# Tuning a minibinder against a DUF1902 protein

The starting design is a 72-residue minibinder that lays its fourth strand alongside a strand of its target, a DUF1902 domain-containing protein from Candidatus Kaiserbacteria, and rests its sheet against a target helix. All structures and binding changes here are computed, and none is confirmed by measurement.

Target sequence: MNTFEKGTVKILLYKDTESGVWYGSALEFNLTVDGDDREVVFLELSRAIKDYIVSAREIGSAALLNQEADPDLLALWYAHSENRALATPSPYTPYLAGTESIAHG

Starting design: MIRVLNREPSPRVVERAREILEEVRREFRAKGVEIADAEIILRPVGDSFVVFAYIIEKDGRINIRARRIPAN

Predicted complex (target, then binder):
């Protein structure tokens, strides 16, 4: 259970195979950024996570930090993390599956 | 609806935020996902604004898309 000061969120960096657009998502936030450059998208995701936590705190809703993840993205996250093929095809090619810490300060 | 925190955005930033919302609405339409509601929060960060587009699906799921807009 994430709080405004503590927790983790799964992050996924992936590409839409058809369009070539890069995406970065924080899964338990259902937060997504996009762009044309993989490394820029990763950096923008990290910044967006911090700004989103601040916004959630200002709203007063920890629920915004503990949402049910998109099941397709969650499956992709686990498959990539565990170096396994998906049971069903995905329109996305994963590049990075990791976690980001929620830290106070 | 656009919520602005702490600093007035220029008309160009507001216009860009609306364009971003329409891009996001098209994304969800293309996926066959019906939107119950949408809200934009503009947060000033340095010399930019971060746009958070909150998309509320008919089933209650909340999706957020974030973009950065230069303030100038």
């Amino acid at each position: 259970m994430n709080t405004f000061e503590k927790g983790t969120v799964k992050i996924l960096l992936y590409k839409d195979t058809e369009s070539g657009v890069w995406y970065g998502s924080a899964l338990e936030f259902n937060l997504t950024v996009d762009g044309d450059d993989r490394e820029v998208v990763f950096l923008e995701l990290s910044r967006a996570i911090k700004d989103y936590i601040v916004s959630a705190r200002e709203i007063g809703s920890a629920a915004l930090l503990n949402q049910e993840a998109d099941p397709d993205l969650l499956a992709l996250w686990y498959a990539h993390s565990e170096n396994r093929a998906l049971a069903t095809p995905s329109p996305y090619t994963p590049y990075l599956a990791g976690t980001e810490s929620i830290a106070h300060g | 609806m656009i919520r602005v925190l702490n600093r007035e955005p220029s008309p160009r930033v507001v216009e860009r935020a609306r364009e971003i919302l329409e891009e996001v609405r098209r994304e969800f339409r293309a996926k066959g996902v019906e939107i119950a509601d949408a809200e934009i929060i503009l947060r000033p960060v340095g010399d930019s604004f971060v746009v958070f587009a909150y998309i509320i699906e008919k089933d209650g799921r909340i999706n957020i898309r974030a973009r950065r807009i230069p303030a100038n």

Binder Ile64 and Ala66 pair backbone to backbone with the target strand at Asn30 and Thr32. Beside this seam, binder Phe52, Tyr54 and Ile64 gather around target Tyr52. Binder Arg43, Arg67 and Arg68 form salt bridges with target Glu58, Asp34 and Asp51, respectively. Each variant is compared with the baseline, the best design so far.

## 1. Position 64

Binder Ile64 lies against target Asn30, Leu31 and Tyr52. What follows from changing isoleucine 64 to valine?

The substitution is predicted to boost binding and joins the baseline. Valine keeps the backbone hydrogen bonds and the packing against Leu31 and Tyr52, giving up only the packing against Asn30. A smaller side chain that still favors a strand may fit the seam more easily.

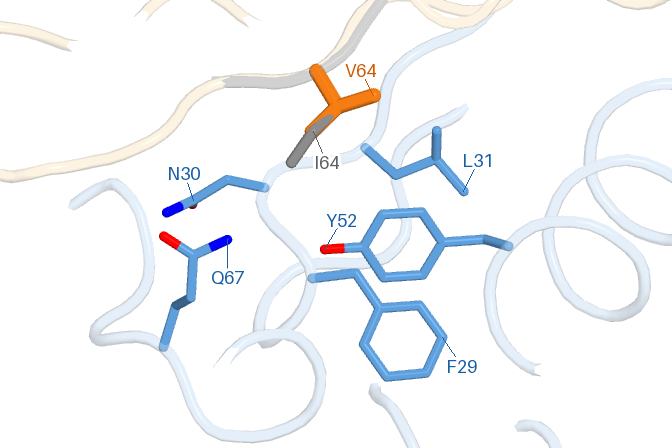
Isoleucine 64 to valine, with the old side chain gray, the new one orange, and target residues including Asn30, Leu31 and Tyr52 blue. Throughout, dashed lines are the polar contacts of just the one model drawn; the text counts only contacts that most of the models share.

## 2. Positions 62, 64 and 65

The backbone of binder Ile62 hydrogen-bonds to target Asn30 and Gln67, Val64 meets target Leu31 and Tyr52, and Arg65 leans on target Thr32. What if we change isoleucine 62 to glutamate, valine 64 to isoleucine and arginine 65 to glutamate?

This variant scores far below the baseline and cannot be placed reliably on the target. The added negative charges may suit this acidic surface poorly, though the individual effects are not separated.

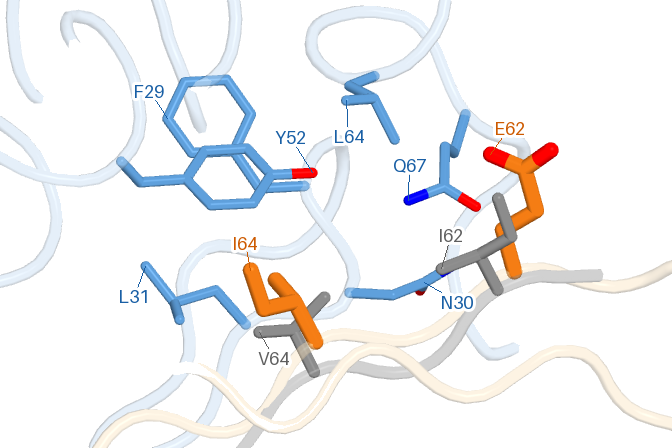
Valine 64 to isoleucine and isoleucine 62 to glutamate, overlaid on the earlier pose near target Asn30, Tyr52 and Gln67.

## 3. Position 65

Binder Arg65 rests on target Thr32. How does arginine 65 to aspartate fare alone?

It brings a large predicted loss, and the binding arrangement becomes uncertain. Aspartate is short and a poor strand former, and target Asp34 nearby may repel it.

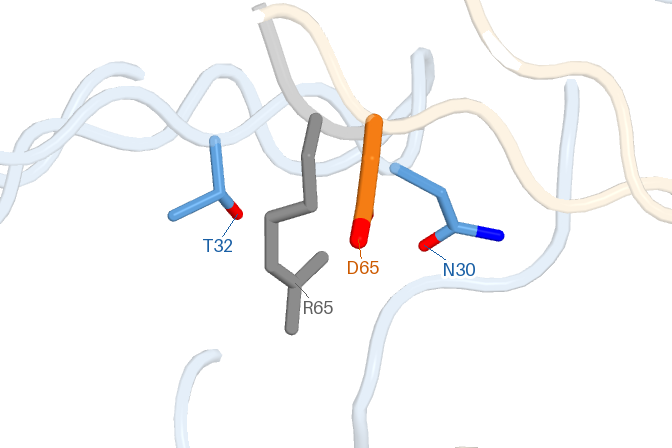
Arginine 65 to aspartate, beside target Asn30 and Thr32.

## 4. Position 5

Binder Leu5, in a loop, grazes target Glu58. What does leucine 5 to methionine do?

The variant is inferior by the score. Methionine holds no lasting contact with the target, perhaps because its flexible chain settles less readily than branched leucine.

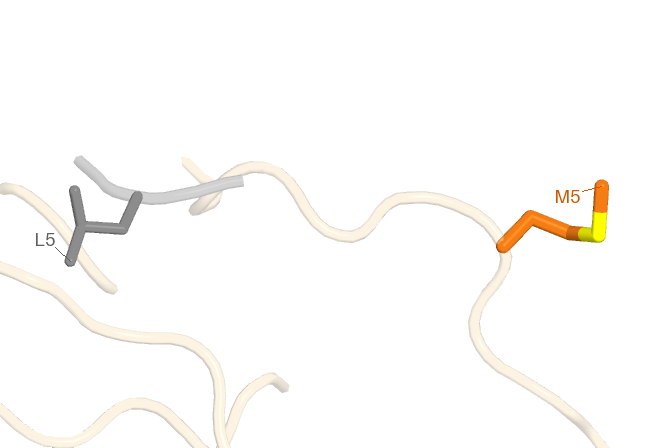
Leucine 5 to methionine, with the old binder overlaid on the new pose.

## 5. Position 66

Binder Ala66 pairs with the backbone of target Thr32. What happens on changing alanine 66 to leucine?

Predicted binding falls sharply, and no dependable placement emerges. The likely reason is crowding, as the paired strands may leave little room beyond a methyl group.

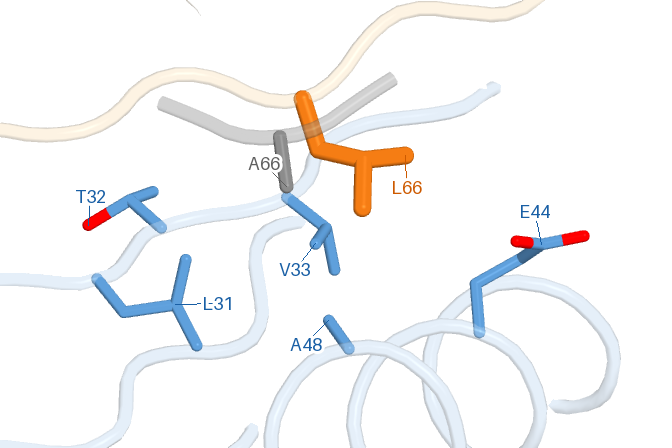
Alanine 66 to leucine, among target Leu31, Thr32, Val33 and Ala48.

## 6. Position 62

Binder Ile62 engages target Asn30 and Gln67 through its backbone. Where does isoleucine 62 to serine leave the design?

It scores far below the baseline, with its position on the target unresolved. Serine offers the same backbone groups, so the side chain seems to matter, possibly by keeping the strand extended and shielding its hydrogen bonds from water.

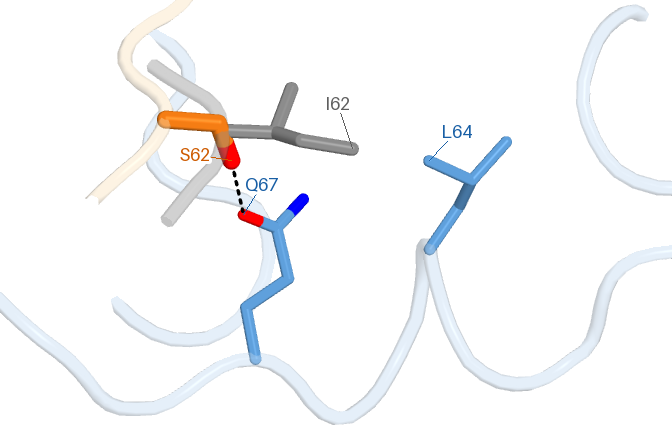
Isoleucine 62 to serine, near target Leu64 and Gln67.

## 7. Positions 44, 48 and 59

Binder Pro44 in the second strand, Ser48 in the third and Asp59 in a loop have no sustained contact with the target. What comes of proline 44 to glycine, serine 48 to threonine and aspartate 59 to serine?

The result is a large predicted gain, and all three enter the baseline. None of the new residues engages the target steadily, but binder Leu5 now rests on target Ser55, while binder Tyr54 loosens from target Tyr52. The contacts do not explain the gain. A relaxed sheet or reduced negative charge could contribute, and no single substitution can be credited.

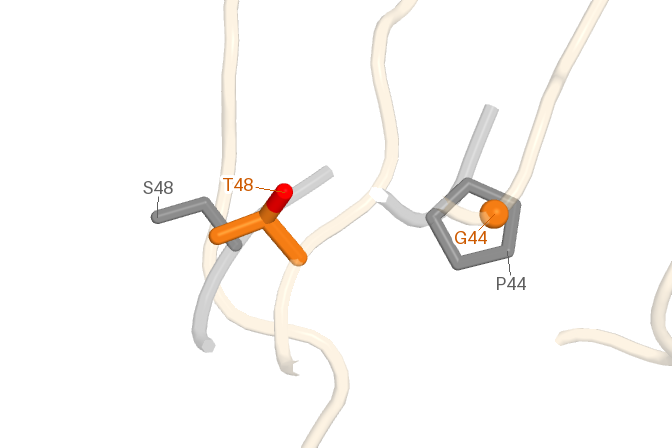
Proline 44 to glycine and serine 48 to threonine in the binder.

## 8. Positions 43, 52 and 61

Binder Arg43 meets target Val54 and Glu58, Phe52 sits against target Leu31, Asp51 and Tyr52, and Arg61 hydrogen-bonds to the target backbone at Glu68 and Ala69. What if we combine arginine 43 to asparagine, phenylalanine 52 to tyrosine and arginine 61 to alanine?

Together they are predicted to diminish binding greatly, leaving no trustworthy model of the complex. Removing the arginines' polar interactions or burying a hydroxyl could each be responsible.

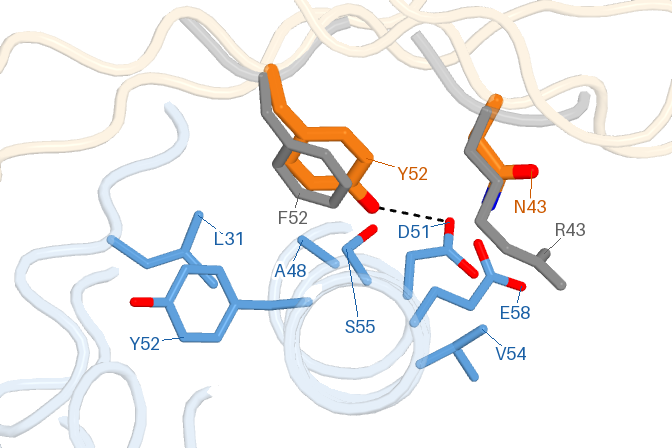
Phenylalanine 52 to tyrosine and arginine 43 to asparagine, with target Leu31, Asp51, Tyr52 and Glu58.

## 9. Position 3

Binder Arg3, on the first strand, brushes target Glu58 and Ile59. How does arginine 3 to methionine compare?

It is far inferior by the score. Methionine still skims Ile59 but leaves Glu58, and binder Tyr54 returns to target Tyr52. Such small shifts hardly account for the drop, although lost attraction to the acidic surface might.

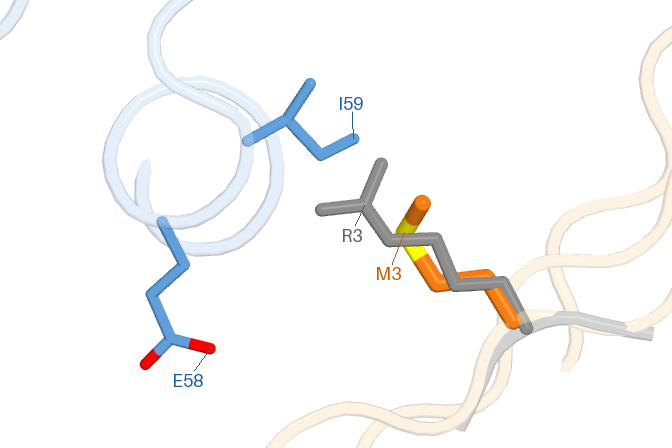
Arginine 3 to methionine, beside target Glu58 and Ile59.

## 10. Position 31

Lys31, on the binder's helix, lightly touches target Tyr92. What is the effect of lysine 31 to glutamate?

A large predicted loss follows, and glutamate finds no regular partner on the target. So faint a contact explains little; the charge reversal may weaken longer-range attraction or disturb the binder itself.

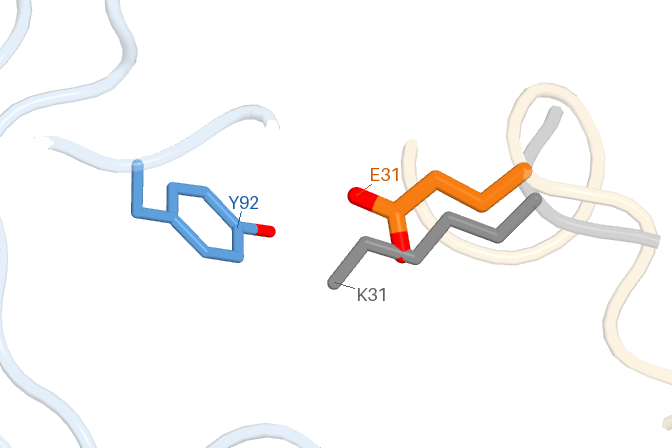
Lysine 31 to glutamate, near target Tyr92.

## 11. Positions 3, 66 and 67

Binder Arg3 grazes target Glu58 and Ile59, Ala66 pairs with target Thr32, and Arg67 forms a salt bridge with target Asp34. What about arginine 3 to leucine, alanine 66 to serine and arginine 67 to glutamine?

The variant scores far below the baseline and has no reliable placement. Reduced positive charge or a polar group at the seam could be the cause, but the effects are entangled.

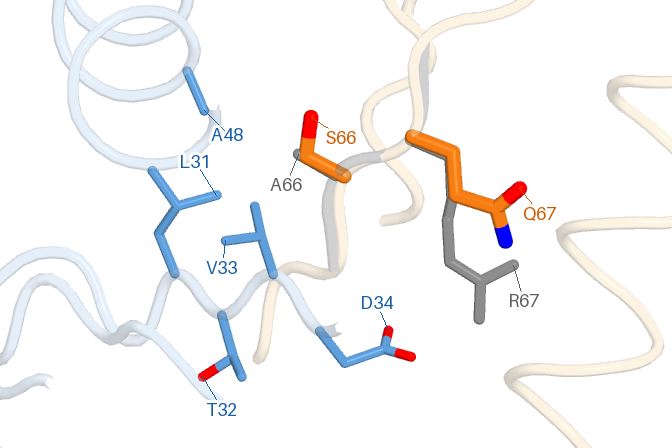
Alanine 66 to serine and arginine 67 to glutamine, along target Thr32, Val33 and Asp34.

## 12. Position 65

Binder Arg65 still lies across target Thr32. What does arginine 65 to leucine bring?

It is predicted to diminish binding. Leucine makes only glancing contact with target Thr32 and Asp34. The loss is milder than with aspartate, consistent with a site that prefers a long, positive side chain and particularly dislikes a negative one.

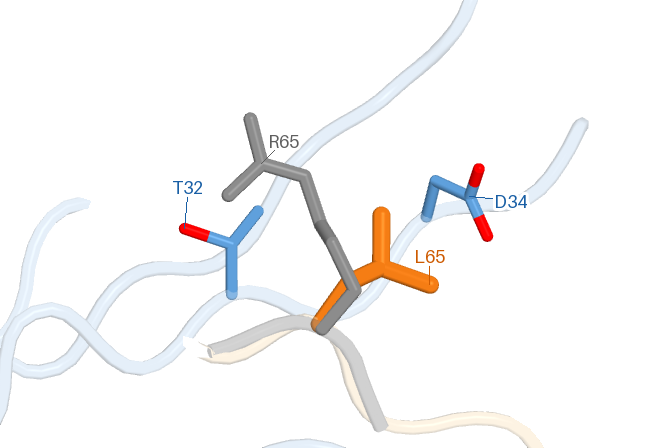
Arginine 65 to leucine, beside target Thr32 and Asp34.

## 13. Position 54

Binder Tyr54, on the third strand, now skims target Tyr52, Ser55, Ile59 and Leu64. How does tyrosine 54 to leucine fare?

This variant is superior by the score and becomes the baseline. Leucine has no persistent target contact, so no new interaction of its own explains the gain. Removing a bulky, loosely engaged ring may let neighboring surfaces settle together.

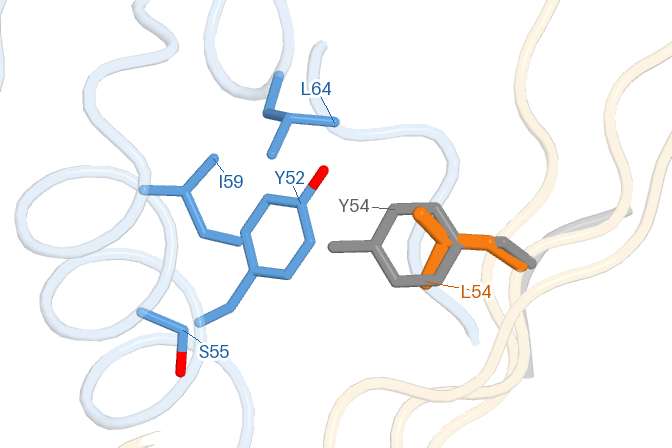
Tyrosine 54 to leucine, with target Tyr52, Ser55, Ile59 and Leu64.

## 14. Positions 54, 65 and 67

Binder Leu54 has no steady partner, Arg65 rests on target Thr32, and Arg67 now just brushes target Asp34. What follows from leucine 54 to phenylalanine, arginine 65 to glutamine and arginine 67 to proline?

The predicted loss is large. Phenylalanine reaches target Tyr52, but glutamine only grazes Thr32 and proline makes no lasting contact. Binder Arg3, Val50 and Phe52 also lose their packing against target Ile59, Asp51 and Leu31, respectively. Proline may distort the strand or the ring may displace the sheet, though neither is tested alone.

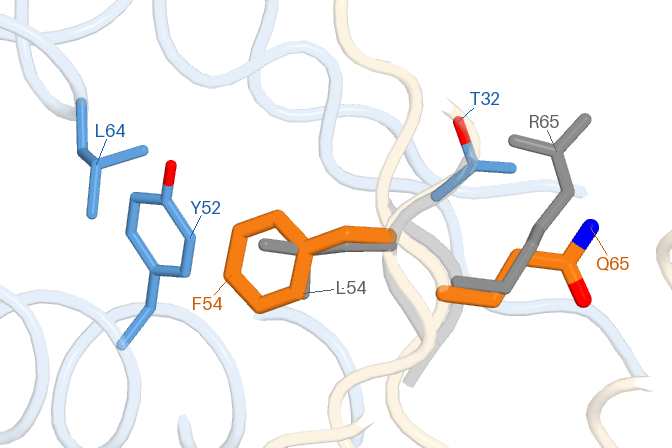
Leucine 54 to phenylalanine and arginine 65 to glutamine, with target Thr32, Tyr52 and Leu64.

## 15. Position 54

Binder Leu54 makes no sustained target contact. What happens with leucine 54 to valine?

The variant scores below the baseline. Valine likewise lacks a partner, and although binder Arg65 gains a salt bridge to target Asp34, binder Ile41 leaves target Ile59. Hydrogen bonds from binder Arg61 to target Glu68 and binder Ile62 to target Gln67 also disappear. Leucine's intermediate size may support the surrounding interface better than either valine or tyrosine.

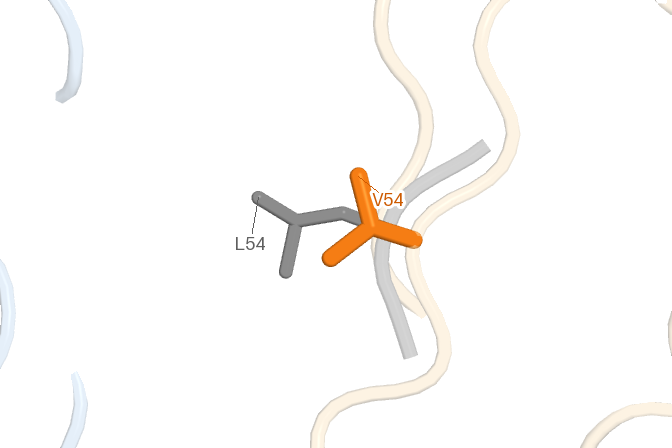
Leucine 54 to valine in the binder.

## 16. Position 68

Binder Arg68 forms salt bridges with target Glu44 and Asp51, close to the like charge of target Arg47. How does arginine 68 to lysine compare?

It gives a predicted loss. Lysine avoids Arg47 and keeps Glu44, but loses Asp51. Arginine's broad guanidinium group can probably span the acids in a way that lysine's amine cannot.

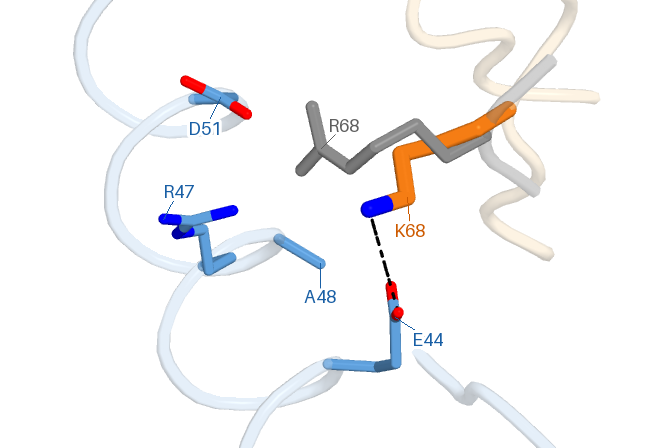
Arginine 68 to lysine, among target Glu44, Arg47 and Asp51.

## 17. Position 67

Binder Arg67 lightly contacts target Asp34. What does arginine 67 to histidine do?

Predicted binding is essentially unchanged, and the baseline keeps arginine. Histidine brushes Asp34 in much the same way, suggesting that this design depends little on a salt bridge here.

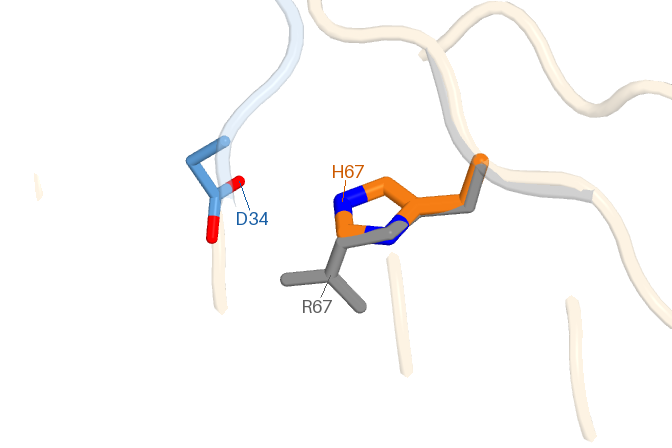
Arginine 67 to histidine, beside target Asp34.

## 18. Position 50

Binder Val50, on the third strand, sits against target Asp51. What comes of valine 50 to asparagine?

The variant is inferior by the score. Yet asparagine keeps the packing and adds a hydrogen bond to Asp51, which also gains a salt bridge from binder Arg43. These bonds may not repay the cost of stripping water from an amide and giving up valine's preference for strands.

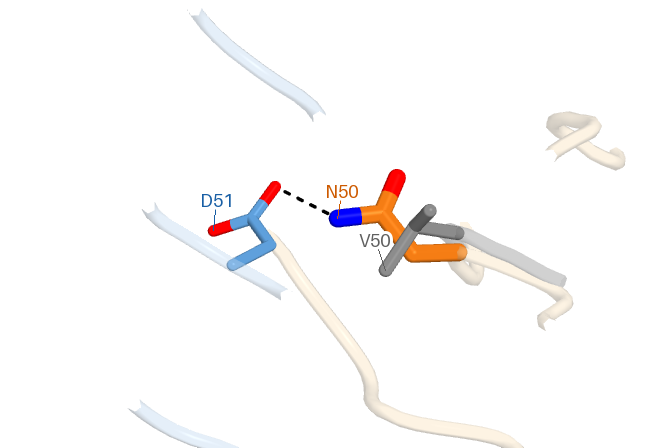
Valine 50 to asparagine, beside target Asp51.

## 19. Positions 5, 43 and 45

Binder Leu5 rests on target Ser55, Arg43 engages target Val54 and Glu58, and Val45 grazes target Asp51. What if we change leucine 5 to lysine, arginine 43 to lysine and valine 45 to asparagine?

The combination is predicted to diminish binding severely, and the model cannot seat it with confidence. Lost packing along the target helix is a plausible cause, with no one substitution singled out. Extra positive charge alone does not appear to be enough.

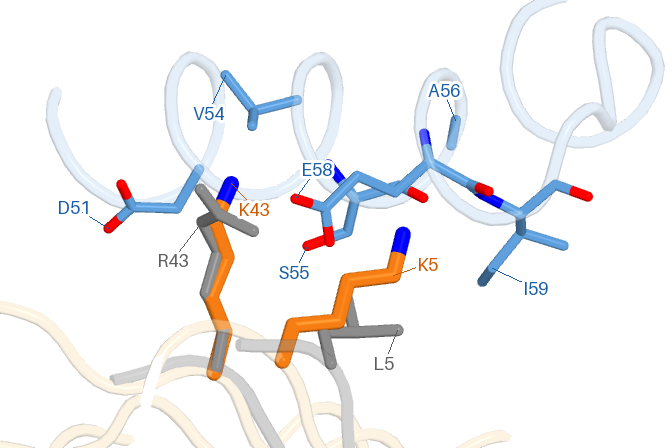
Arginine 43 to lysine and leucine 5 to lysine, overlaid on the earlier pose near target Val54, Ser55 and Glu58.

## What this target wants

The best design is variant 13, which scores far above the start and has a confidently predicted interface. It carries proline 44 to glycine, serine 48 to threonine, tyrosine 54 to leucine, aspartate 59 to serine and isoleucine 64 to valine.

Final design: MIRVLNREPSPRVVERAREILEEVRREFRAKGVEIADAEIILRGVGDTFVVFALIIEKSGRINVRARRIPAN

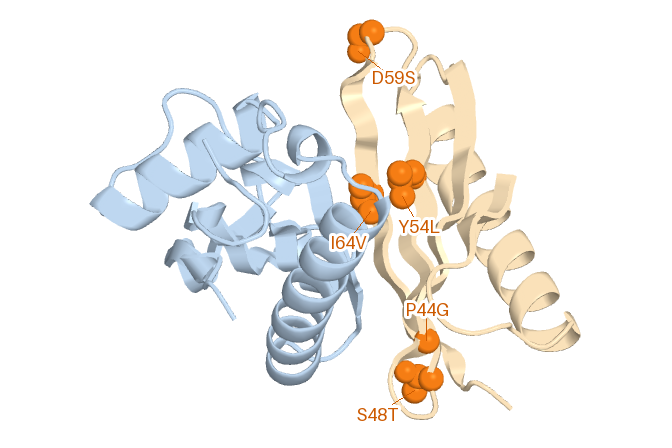
The final complex, with the target pale blue, the binder pale orange and side chains that differ from the start as orange spheres.

The predictions favor a binder strand paired with target Asn30 and Thr32, carrying branched, nonpolar Ile62, compact Val64 and small Ala66. Beside it, binder Phe52 covers target Leu31 and Tyr52, while nonpolar binder Val50, Leu5 and Ile41 meet the target helix at Asp51, Ser55 and Ile59. Indirect support seems to count too: leucine is preferred at binder position 54, and Gly44, Thr48 and Ser59 are favored as a group.

Around this center, the predictions favor arginines. Binder Arg43 pairs with target Glu58, Arg68 spans target Glu44 and Asp51, Arg65 lies on target Thr32, and Arg3 on target Ile59. Binder Arg61 hydrogen-bonds to target Asn30 and Glu68, although neither it nor Arg43 is tested alone. Binder position 67 tolerates histidine.

The substitutions to avoid in the binder, by these predictions, are acids at 31 or 65, bulk at 66, small polar residues at 50 or 62, methionine at 3 or 5, and lysine at 68.